# Nanobody variants against a Fat 4 cadherin domain

The target is a cadherin domain of human Protocadherin Fat 4. The site spans several β-strands and their neighboring loops.

Target sequence: FISQNALAADPSAVIGSVLTTIMAADPDEGANGEIEYEIINGDTDTFIVDRYSGDLRVASALVPSQLIYNLIVSATDLGPERRKSTTELTIILQGLDGPVF

Starting nanobody (VHH): ELQLVESGGGLVQAGGSLTVSCAASGRTISDYSMGWSRQAPGKERELVAGIDRDGSTYYADSVKGRFTISRDNAKNTLYLQMNSLKPEDTAMYYCAAGLFTRERHGIIAFTLYWGQGTQVTVSG

The predicted pose of the binder on its target:
Amino acid sequence: FISQNALAADPSAVIGSVLTTIMAADPDEGANGEIEYEIINGDTDTFIVDRYSGDLRVASALVPSQLIYNLIVSATDLGPERRKSTTELTIILQGLDGPVF
Amino acid sequence: ELQLVESGGGLVQAGGSLTVSCAASGRTISDYSMGWSRQAPGKERELVAGIDRDGSTYYADSVKGRFTISRDNAKNTLYLQMNSLKPEDTAMYYCAAGLFTRERHGIIAFTLYWGQGTQVTVSG
């Protein structure tokens, strides 16, 4: 299964590598609210997201037998309405960085 | 690898205008959703403008009507025209490449490549 948002990652990426930076924008909240990021489902042992920067990092060694990782990530606006957006993200280990189109 | 180099930043008085540019090399920007983010001291980066592969655009409310994003695929260059500048626009402006996902309340960007940034300082 591959979601509409798919990124390639290098299978040799080491623990601590940033694979992508997630940034949410919500025009209804203006520009001043803080946003918190979280991986809420999927392969949460392998990847971690920085709560404030949105940097998605390798948290565990990538295993050769698993080429596809499906995540659900959330962005929560900490403004008065505390609106939450979620989306699926697929990470595919194929040796080239970039979007999978 | 896609490499992004910003230029055109500087000091400008409030009410003035400035264009920043992002020259790309290594790959064509037509394959990416492109954007401009900014970071003021002590704050996280925020997305201020984006342009998707189909040409559709996004603007943060704080800059809407004042800033215009555009891309020239033949020159492999992304632009941000900034008009009616305010002191609160002072920040390091970063070019970004990746993909956008549209949501009911906005967008989520997955940035893969960043430039090193160009400083915009608005005085007065």

All structures and binding effects here are computed rather than measured. Numbering is sequential along each chain, and residues belong to the nanobody unless marked as the target's.

At the start, CDR3 residues I107, A109 and T111 pair backbone to backbone with target A25, M23 and T21. F110 sits against target N5, I22, V73, T87 and L89. Each variant is made from the best design so far, the incumbent, and compared with it.

1. With L99→V and H105→R, predicted binding suffers greatly. In the incumbent's CDR3, L99 rests on target N5, L7 and P99, while H105 only grazes target A25, D26, P27 and R83. Valine may be too short, or arginine may be repelled by target R83, but the variant cannot be placed reliably enough to tell. Neither mutation is kept.

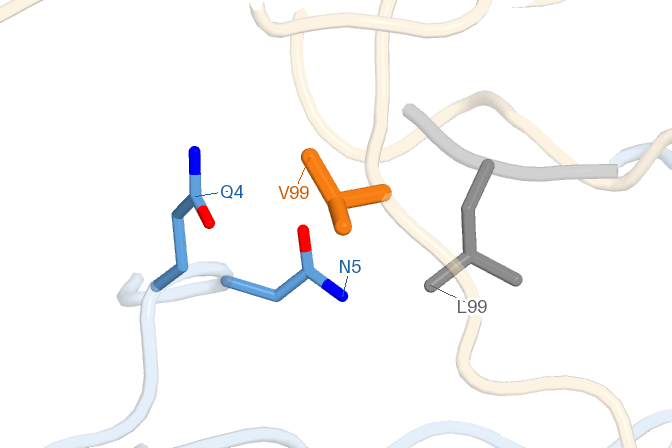
L99→V near target Q4 and N5, with the old binder overlaid on the new pose, the old side chain gray, the new one orange and target residues blue. Only one of the repeated predictions is pictured each time, with dashes for its possible hydrogen bonds; the discussion ignores those that don't recur across predictions.

2. Swapped into the incumbent, I107→F slightly impairs predicted binding. This CDR3 residue keeps its backbone hydrogen bond to target A25 and now also packs there. Framework contacts form, but Y58 loses target A25, L99 loses target P99 and R27 loses target D97, which may outweigh the gains. The incumbent stays.

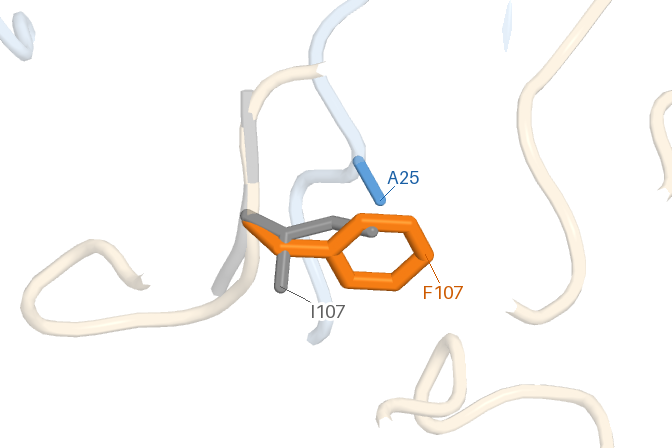
I107→F beside target A25.

3. The predicted effect of E103→Q and A109→I, both in CDR3, is a reduction in binding. Q103 settles against target S85, whereas glutamate only brushes target T86 and T87. I109 keeps the backbone bond to target M23 and adds nothing. L99 loses target N5 and L7, a possible cause that cannot be assigned to either mutation. Both are dropped.

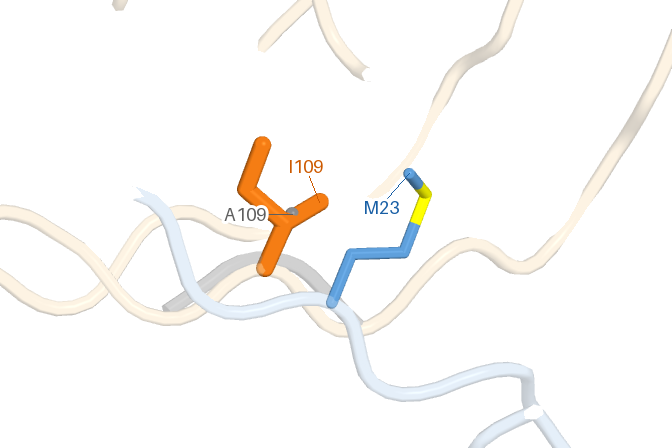
A109→I beside target M23.

4. With H105→M and F110→M, modelled binding suffers severely. No trustworthy pose emerges, so the new contacts are unknown. H105 is marginal in the incumbent, while F110 covers a largely hydrophobic patch. Replacing that broad ring with a flexible chain is the likelier cause, though the pair does not isolate it. The incumbent stays.

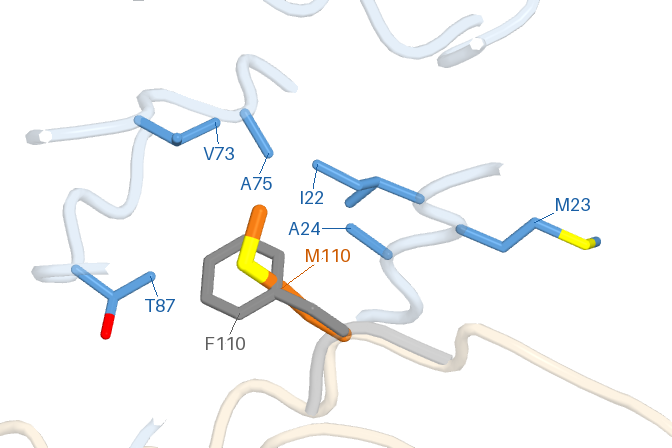
F110→M near target I22, V73 and T87, with the old binder overlaid on the new pose.

5. Introduced into CDR2, R53→S does not appreciably alter predicted binding. Arginine lies against target F101, whereas serine finds no lasting partner. That contact seems dispensable, or is offset by new framework contacts with target S53 and E29. R53 is retained.

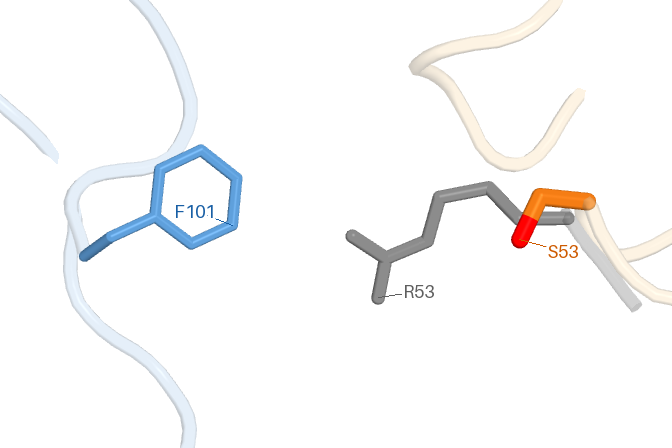
R53→S near target F101.

6. The effect of T111→F on predicted binding is an improvement. This CDR3 position keeps its backbone hydrogen bonds to target T20 and T21, and the ring adds packing against target M23. Methionine is a good partner for aromatic rings, which plausibly explains the gain. E103 and I108 also pick up target S85. This variant becomes the incumbent.

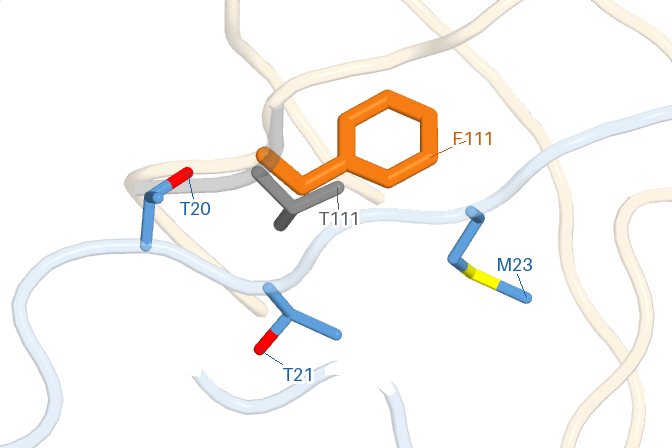
T111→F with target T20, T21 and M23.

7. With Y58→M in CDR2 and A109→Y in CDR3, computed binding is essentially unaffected. Methionine takes over tyrosine's contact with target A25, and Y109 makes the same backbone bond to target M23 as alanine. Position 109 can apparently accommodate a large side chain, though it gains no contact from it. Neither mutation is carried forward.

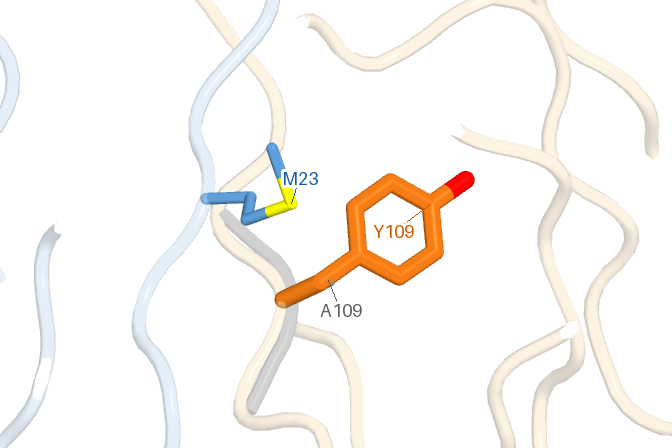
A109→Y beside target M23.

8. Swapped into the incumbent, H105→S and F111→T impair predicted binding. H105, which by now hydrogen-bonds to target R83, gives way to a serine that still touches that residue but bonds to target S85. T111 keeps the backbone bonds and loses the packing on target M23. That loss fits variant 6, although serine may contribute. Both are dropped.

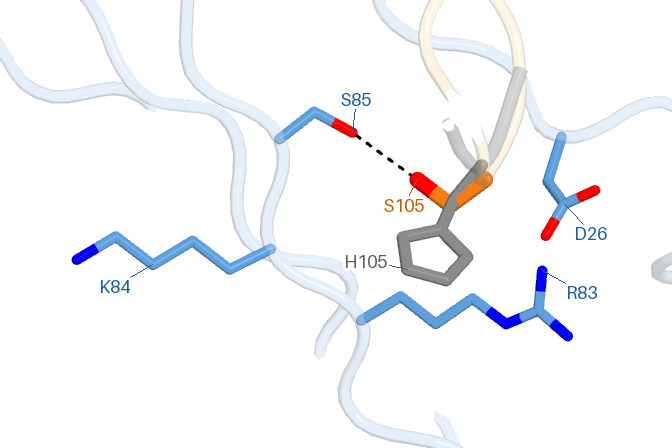
H105→S among target D26, R83, K84 and S85.

9. The predicted effect of L112→N, late in CDR3, is about neutral. Leucine's packing against target L7, T20, G98 and P99 is exchanged for a hydrogen bond to target T20, and R27 regains its bond to the backbone of target D97. The polar gains may balance the lost packing. The incumbent stays.

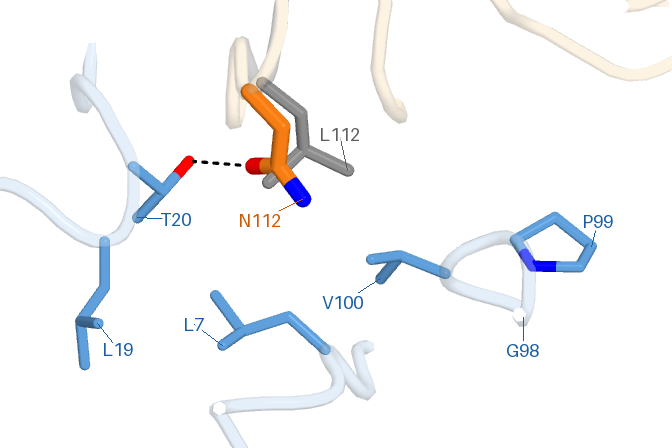
L112→N near target L7, T20, G98 and P99.

10. With I107→F and L112→V, predicted binding improves slightly. F107 keeps the backbone bond and lies against target A25 and P27, while the smaller V112 holds target L7 and G98 but releases target T20 and P99. Ring-on-proline packing, absent in variant 2, may help, but valine or the changed background could also explain the difference. This variant becomes the incumbent.

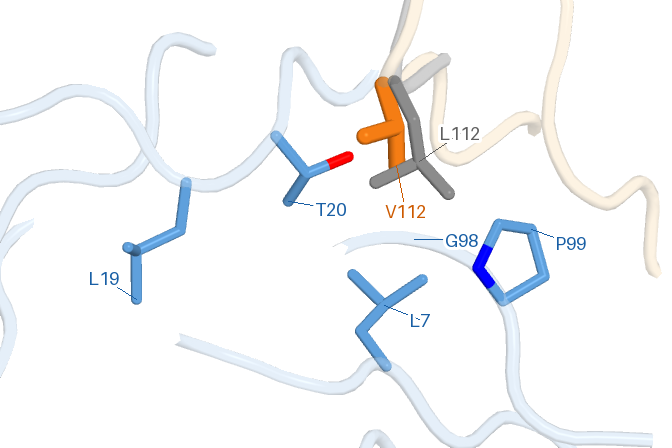
L112→V near target L7, T20, G98 and P99.

11. Placed in CDR1, D31→V leaves expected binding about the same. Aspartate hardly reaches target F101, whereas valine packs against it, as does the neighboring Y32. Meanwhile L99 loses target N5 and H105 loses target R83, perhaps cancelling the hydrophobic gain. D31 is retained.

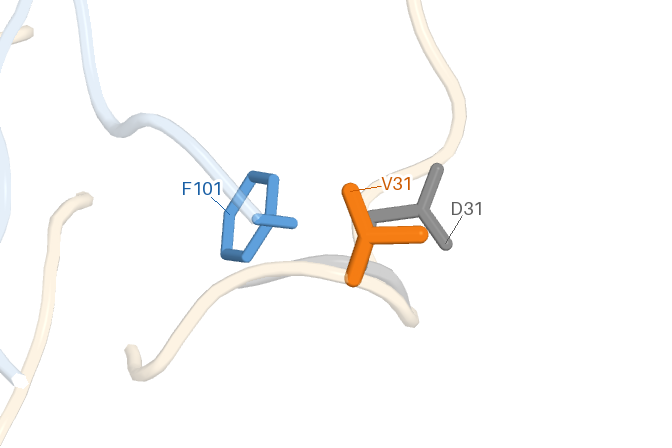
D31→V beside target F101.

12. The effect of Y58→F and E103→T, judged against the incumbent, is a slight predicted improvement. Y58 only skims target P27, and F58 has no stable contact. T103 still packs against target S85 and hydrogen-bonds to it, replacing glutamate's bond to target T87. A short, neutral hydroxyl side chain may suit this serine- and threonine-rich strand, though neither mutation is tested alone. Both are carried forward.

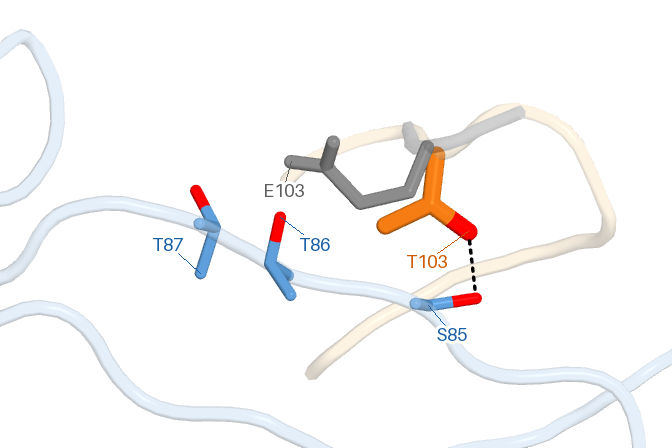
E103→T with target S85, T86 and T87.

13. With F58→I and A109→L, modelled binding suffers. I58 gains only a glancing contact with target A25, and L109 simply preserves the backbone bond to target M23. Elsewhere T101 loses target T87 and V112 loses target G98, suggesting a shift in CDR3, but contacts at the mutated positions do not explain the drop. The incumbent stays.

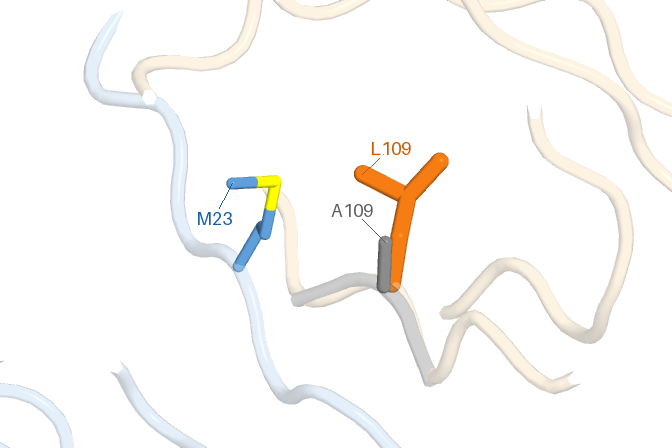
A109→L beside target M23.

14. Swapped into CDR3, H105→S and I108→L slightly impair predicted binding. Serine trades histidine's packing on target R83 for a hydrogen bond to target S85. L108 keeps target S85 and T87 and adds target A24. Farther away, Y32, R53 and L99 lose target P99, F101 and N5 respectively, which may outweigh those gains. Neither mutation is kept.

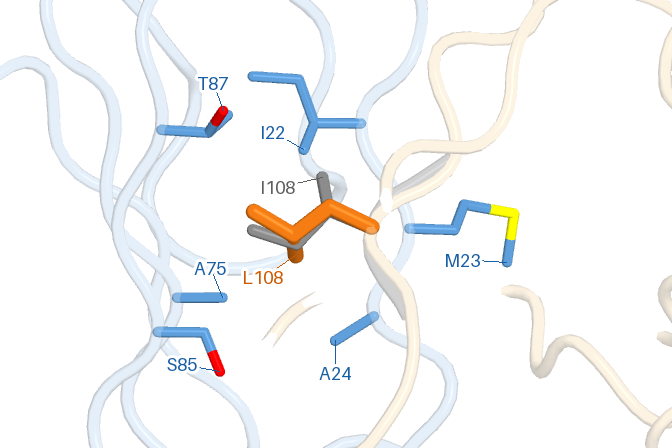
I108→L near target A24, S85 and T87.

The best design overall is variant 12, which carries Y58→F, E103→T, I107→F, T111→F and L112→V. Its interface is modelled with confidence, and its predicted binding is far better than that of the start.

Final sequence: ELQLVESGGGLVQAGGSLTVSCAASGRTISDYSMGWSRQAPGKERELVAGIDRDGSTFYADSVKGRFTISRDNAKNTLYLQMNSLKPEDTAMYYCAAGLFTRTRHGFIAFFVYWGQGTQVTVSG

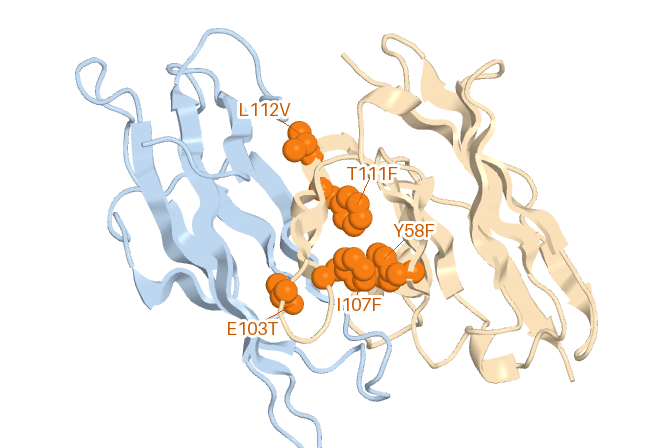
The final complex, with the target pale blue, the binder pale orange and side chains that differ from the start as orange spheres.

The predictions favor a CDR3 that pairs its backbone with the target strand through positions 107, 109 and 111. The clearest side-chain preference is phenylalanine over threonine at 111, where it joins framework S37, L47 and W114 around target M23. The favored design also keeps aromatic F110 on the patch around target I22, V73 and L89, aliphatic L99 by target L7 and P99, and I108 on target S85 and T87. Smaller gains come in pairs: F107 with V112, and a short hydrogen-bonding T103 with F58.

The predictions argue against replacing L99, F110 or H105, although that evidence comes entirely from paired mutations. Alanine suffices at 109, where isoleucine and leucine both appear in poorer variants and tyrosine in a neutral one. The single mutations at 31, 53 and 112 make little difference, and a new contact often brings no predicted benefit when others are lost elsewhere.